Designing a minibinder for a Tox-PL-2 domain

The target is a Tox-PL-2 domain-containing protein from Cyanobacteriota.

Target sequence: MDCAQAIQDYLMAYGIPGKKNQLYTGDSVGRDSYIYDDSIGGDAISTNGYHAGIAVVIQNQETVFDNHYPDGIDRESWMANLIFPSRLYLNRPFQVTEVPF

Starting binder, the first reference: MSFRERLRAAGFSEEEVEYLEELHEGFSGIYRAVKPDAEEGDPNAQRIAEAARRGESDVFEEALRARRR

Here is the predicted structure of the unmutated complex.
Amino acid sequence: MDCAQAIQDYLMAYGIPGKKNQLYTGDSVGRDSYIYDDSIGGDAISTNGYHAGIAVVIQNQETVFDNHYPDGIDRESWMANLIFPSRLYLNRPFQVTEVPF
Amino acid sequence: MSFRERLRAAGFSEEEVEYLEELHEGFSGIYRAVKPDAEEGDPNAQRIAEAARRGESDVFEEALRARRR
């Protein structure tokens, strides 16, 4: 699902700069395809190893919006809250892709 | 009638309803986040707020357009 892309398209149409931040665990199947929010727990927010958020600068702070944080969260906290098993147990980082728009 | 109920009445599948409600909430969240700065007069925040409000209002019509019959 690519809600982030649809939102990005609208921001671009209005001339608003930002970045699409895409996270990938490295695996699209298996245990590492599930991404969780460690700050609140509960069900996985992704089951295919991918998750994306739209980052825009508000008051000189990069704020990320996604379906899980619709009201926004600073990028540092966003990256700190999201986990997958190998990140937790093996210190495997997300593969991060930032695409400016 | 709720936004979700409107989507169901238009014949969208539950997967589509879930996606479109997520998108609608995404635009609403952006608007809420920048609204204080826009009200203080920040022109960048005002542009973001306008884009988010427009996107929020367009979700239903754009979804119908994308379904083309």

All structures and outcomes here are computed, not measured, with each effect drawn from a comparison of predicted interfaces.

What happens when the binder takes I30V, A33G and E40Q together? In its second helix, I30 and A33 rest on the target's F65, while E40 has no steady partner.

Result: The modelled interface improves, and this variant becomes the reference. V30 keeps F65 and adds a backbone hydrogen bond to the target's P70, while Q40 hydrogen-bonds to the target's Q59. Smaller side chains may let the helix settle closer, though no substitution can be credited alone.

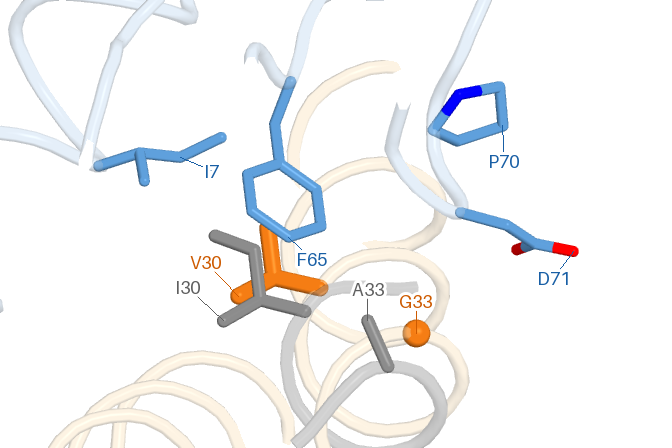
I30V and A33G near the target's I7, F65, P70 and D71, with old side chains gray, new ones orange and target residues blue. Each close-up shows one of several predicted models, with close polar atoms joined by dashes; the text counts only contacts that most of the models share.

What does G26M do? This second-helix glycine only grazes the target's I7 and P70.

Result: It is predicted to strengthen binding and is carried forward. M26 packs against the target's C3, I7, D66 and N67, its long, flexible side chain probably filling space that glycine leaves empty.

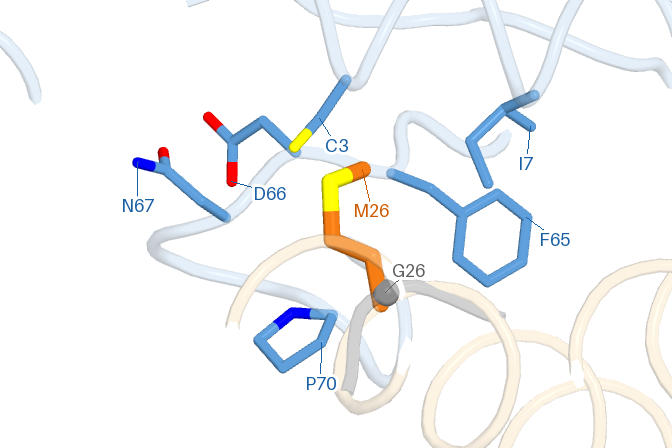
G26M with the target's C3, I7, F65, D66, N67 and P70.

How do I48Y, E50R and G55F fare in the third helix? I48 nestles among the target's L11, I16, V56 and I58, E50 lies against its Y14, and G55 brushes its Y10.

Result: The modelled interface deteriorates sharply, and the reference stays. No reliable pose emerges. Aromatic rings may be too bulky at 48 or 55, but the effects cannot be separated.

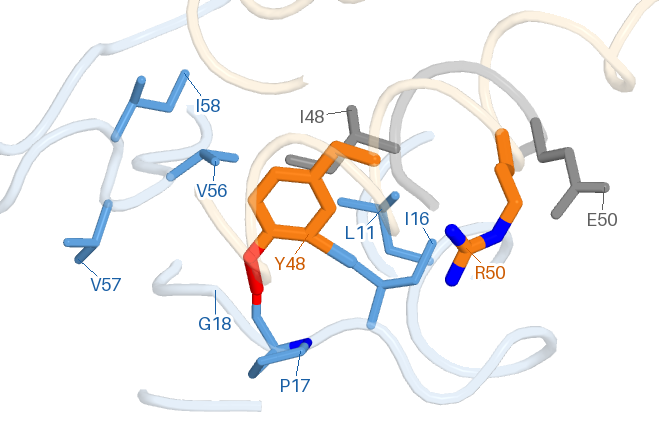
I48Y and E50R, with target residues including L11, I16, V56 and I58.

What follows from R32H with E62L? The binder's R32 forms a salt bridge with the target's D71, and E62 skims the target's Y10.

Result: This is a far poorer predicted binder and is set aside. Neither new residue holds a steady contact. Histidine is shorter than arginine and mostly uncharged, so the lost salt bridge is a plausible cause, although E62L may contribute.

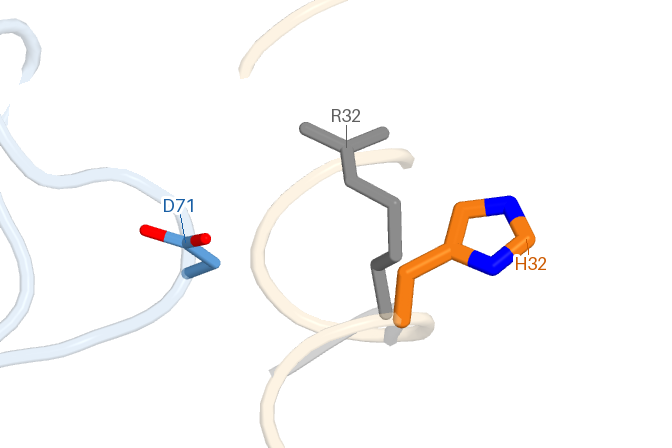
R32H and the target's D71.

What about F27L, R32Q and D37S, all in the second helix? On the target, F27 touches I7 and Y10, R32 pairs with D71, and D37 contacts I58 and hydrogen-bonds to Q59.

Result: The combination is predicted to weaken binding greatly and is dropped. L27 keeps its partners and S37 still bonds to Q59, but the salt bridge disappears, as does the hydrogen bond from the binder's D58 to the target's Y10. Suspicion again falls on replacing R32, which is never tested alone.

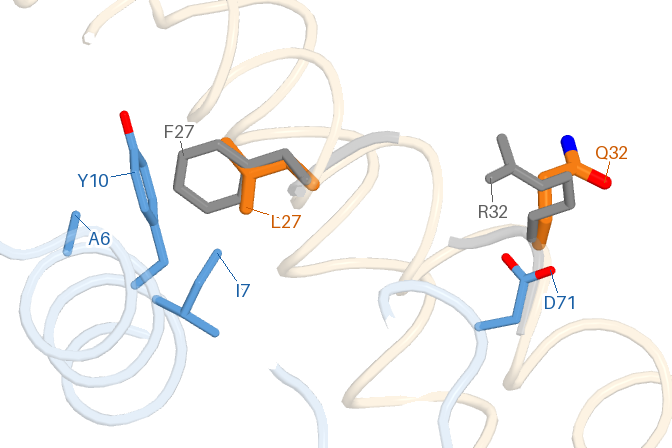
F27L and R32Q with the target's A6, I7, Y10 and D71.

Does S57A matter? This third-helix serine has no lasting contact with the target.

Result: The variant is expected to be a weaker binder, so serine stays. Alanine makes no steady contact either, leaving the outcome unexplained.

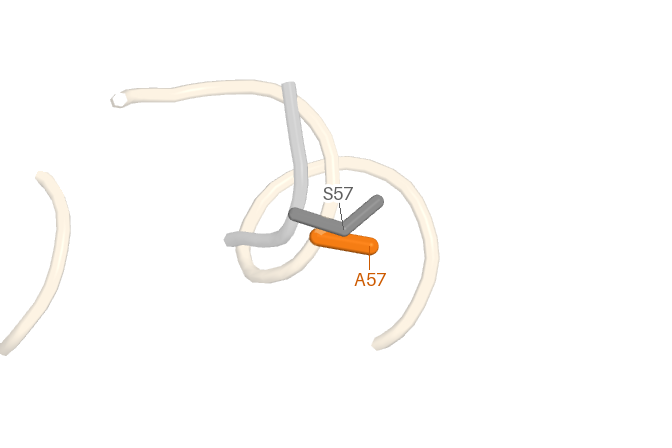
S57A, with no target residue near enough to draw.

What does G55E do by itself? The binder's G55 barely meets the target's Y10.

Result: It is predicted to diminish binding severely and is not kept. E55 packs on the target's Y10 and Y14 and hydrogen-bonds to Y14, yet the binder's Y19 and E22 lose the target's C3, and E22 loses its bond to N67. A side chain here may lever the binder away at another edge.

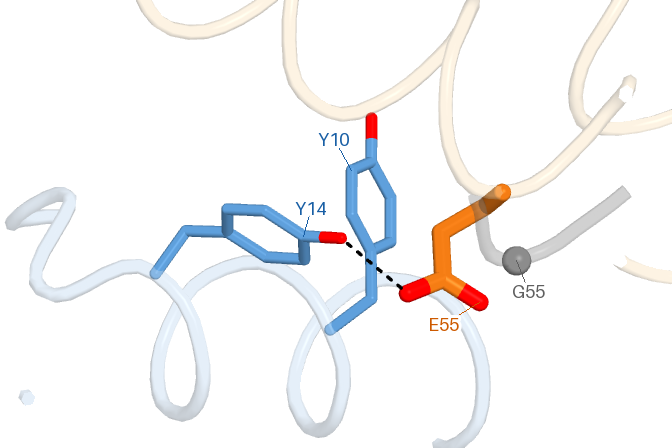
G55E beside the target's Y10 and Y14.

How does G29S fare? This second-helix glycine lightly touches the target's P70 and D71.

Result: The modelled interface deteriorates, and glycine is retained. S29 packs on P70 and hydrogen-bonds to its backbone, but the backbone bond from the binder's V30 to P70 is lost. Even serine may crowd this close approach.

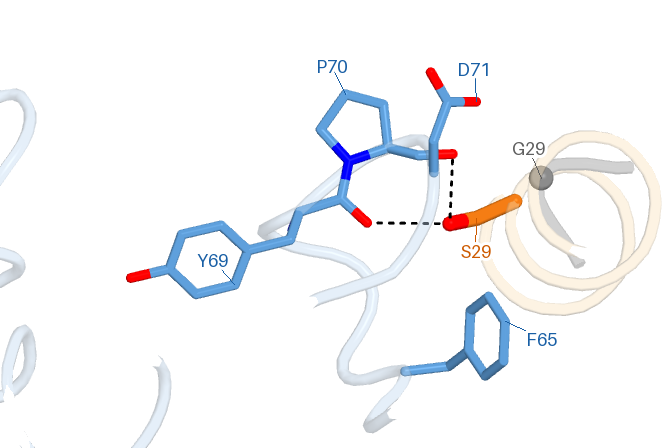
G29S with the target's F65, Y69, P70 and D71.

What comes of Y31S with D37A? The binder's Y31 has no steady partner, while D37 touches the target's I58 and hydrogen-bonds to its Q59.

Result: This is a better predicted binder and becomes the reference. S31 makes no steady contact, and A37 simply packs on Q59. Alanine suits helices and removes a charge near the hydrophobic I58, which might help, but either substitution could be responsible.

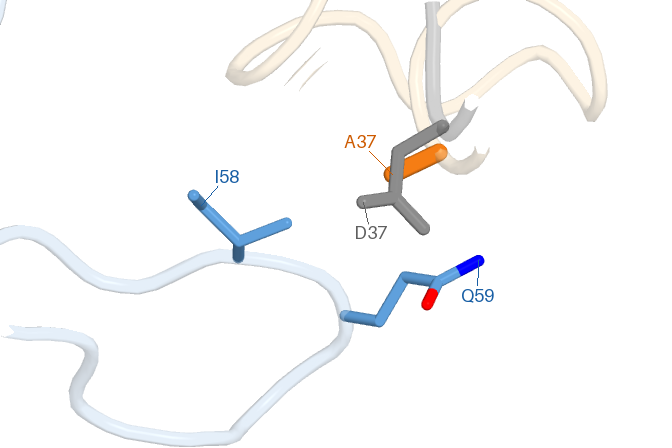
D37A beside the target's I58 and Q59.

What if E22S, G29S and P36R are combined in the second helix? E22 packs on the target's C3 and N67 and hydrogen-bonds to N67, G29 grazes its P70 and D71, and P36 has no regular contact.

Result: The variant is expected to be a much weaker binder and is discarded. The model cannot place it confidently. G29S is already unfavorable alone, and shortening E22 may add to the cost.

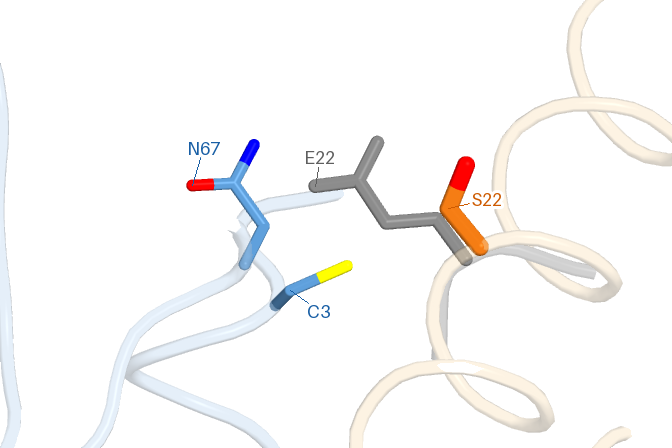
E22S near the target's C3 and N67, with the variant laid onto the reference's pose.

How do K35L and D58N compare with the reference? The binder's K35 has no steady partner, while D58 packs on and hydrogen-bonds to the target's Y10.

Result: The pair is predicted to weaken binding and is left behind. L35 finds no partner. N58 keeps the bond but loses the packing, and the binder's E62 now engages Y10. Neutral asparagine may accept the tyrosine's hydrogen bond less well, though K35L could also matter.

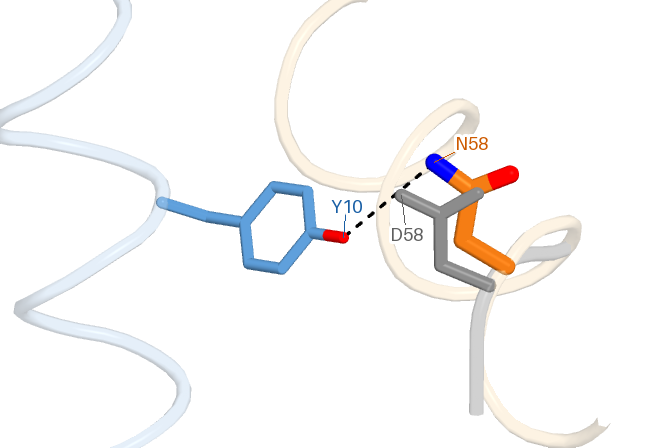
D58N and the target's Y10.

What does G29S do now that the reference carries S31 and A37? G29 still skims the target's P70 and D71.

Result: It again gives a poorer predicted binder and is not adopted. S29 packs on P70 without a hydrogen bond, and the binder's E22 loses its packing on the target's N67. The details differ, but crowding remains a reasonable inference.

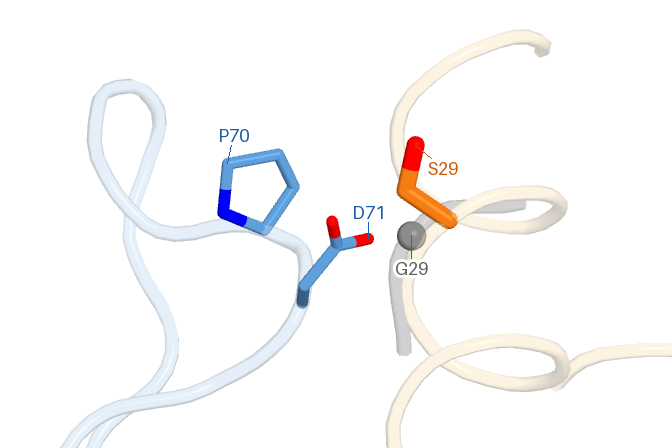
G29S beside the target's P70 and D71.

And G55E in this reference? G55 still only brushes the target's Y10.

Result: The modelled interface deteriorates greatly, so G55 remains. E55 again engages the target's Y10 and Y14, while the binder's Y19 loses the target's D2 and C3, and E22 its bond to N67. A local gain seems to cost contacts elsewhere.

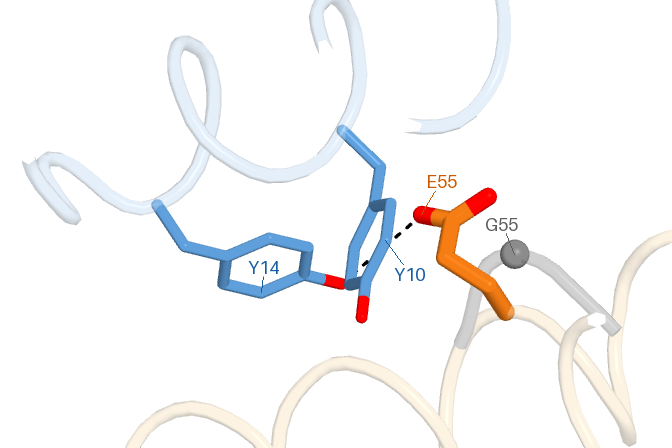
G55E with the target's Y10 and Y14.

What happens when E22S accompanies G55E? The binder's E22 holds the target's C3 and N67, and G55 grazes its Y10.

Result: Together they are predicted to diminish binding sharply, and neither is kept. S22 barely reaches the target's M1, E55 engages the same tyrosines, and the binder's Y19 and L23 both lose C3. G55E is so costly alone that the share of E22S is unclear.

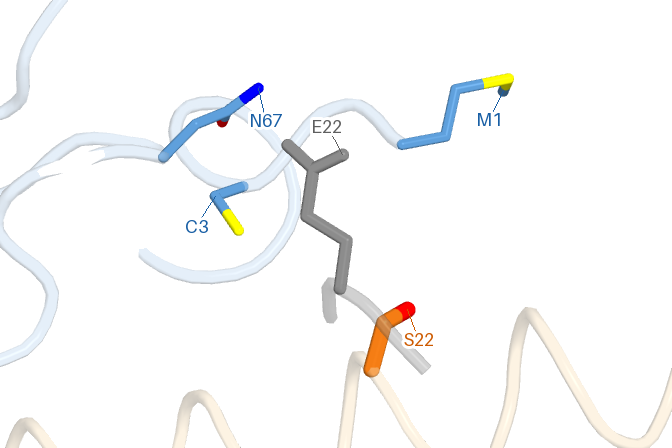
E22S with the target's M1, C3 and N67.

What do A37P and P43E do? The binder's A37 rests on the target's Q59, while P43, early in the third helix, has no steady partner.

Result: This is a far poorer predicted binder, and the reference stands. No trustworthy pose is found. Moving the rigid proline from one helix to another may reshape the turn between them.

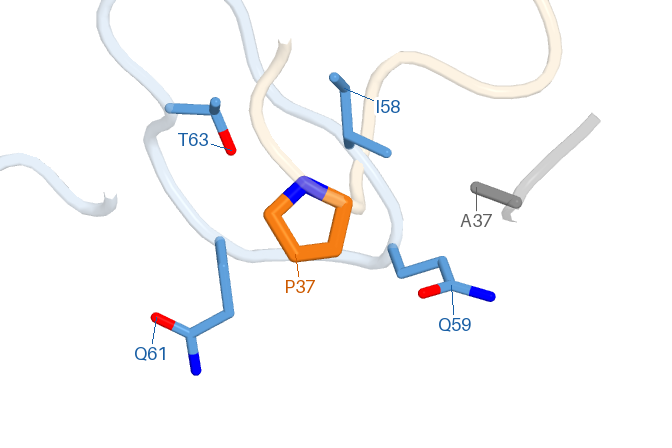
A37P near the target's I58, Q59, Q61 and T63, with the variant laid onto the reference's pose.

What does E22Q do? The binder's E22 packs on the target's C3 and N67, hydrogen-bonding to the latter.

Result: It is predicted to weaken binding and is not retained. Q22 only grazes both residues. Since glutamine is about the same size, the carboxylate probably matters for holding N67.

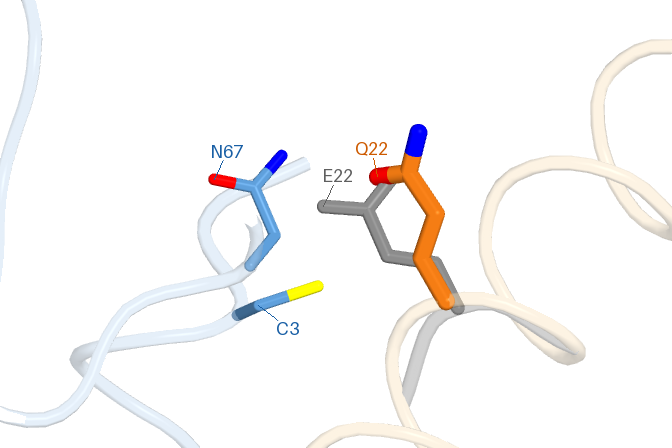
E22Q beside the target's C3 and N67.

The best design overall carries G26M, I30V, Y31S, A33G, D37A and E40Q, and is expected to be a much stronger binder than the start, with a confidently modelled interface.

Final binder: MSFRERLRAAGFSEEEVEYLEELHEMFSGVSRGVKPAAEQGDPNAQRIAEAARRGESDVFEEALRARRR

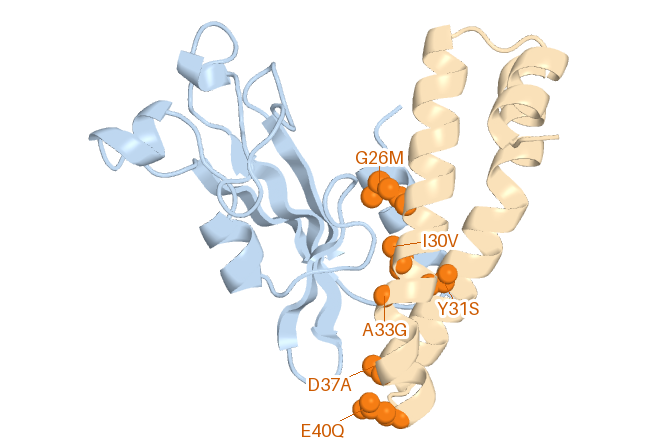
The final complex, with the target pale blue, the binder pale orange and side chains that differ from the start as orange spheres.

The predictions favor a binder that covers the target's hydrophobic patches: Y19, L23, M26 and F27 along the stretch from M1 to Y10, V30 and V34 on F65, and I48 among L11, I16, V56 and I58. Methionine at 26 is the one gain traced to a single substitution. Around these, they favor an acid at 22 for the target's N67 and, less certainly, arginine at 32 for D71, aspartate at 58 for Y10, and a small residue at 37 with glutamine at 40 for Q59.

They also favor keeping glycine at binder positions 29 and 55, where added side chains make new contacts at the expense of others, and serine at 57, for reasons unknown. An aromatic ring at 48 and proline at 37 are doubtful choices, though each is tested only alongside other substitutions.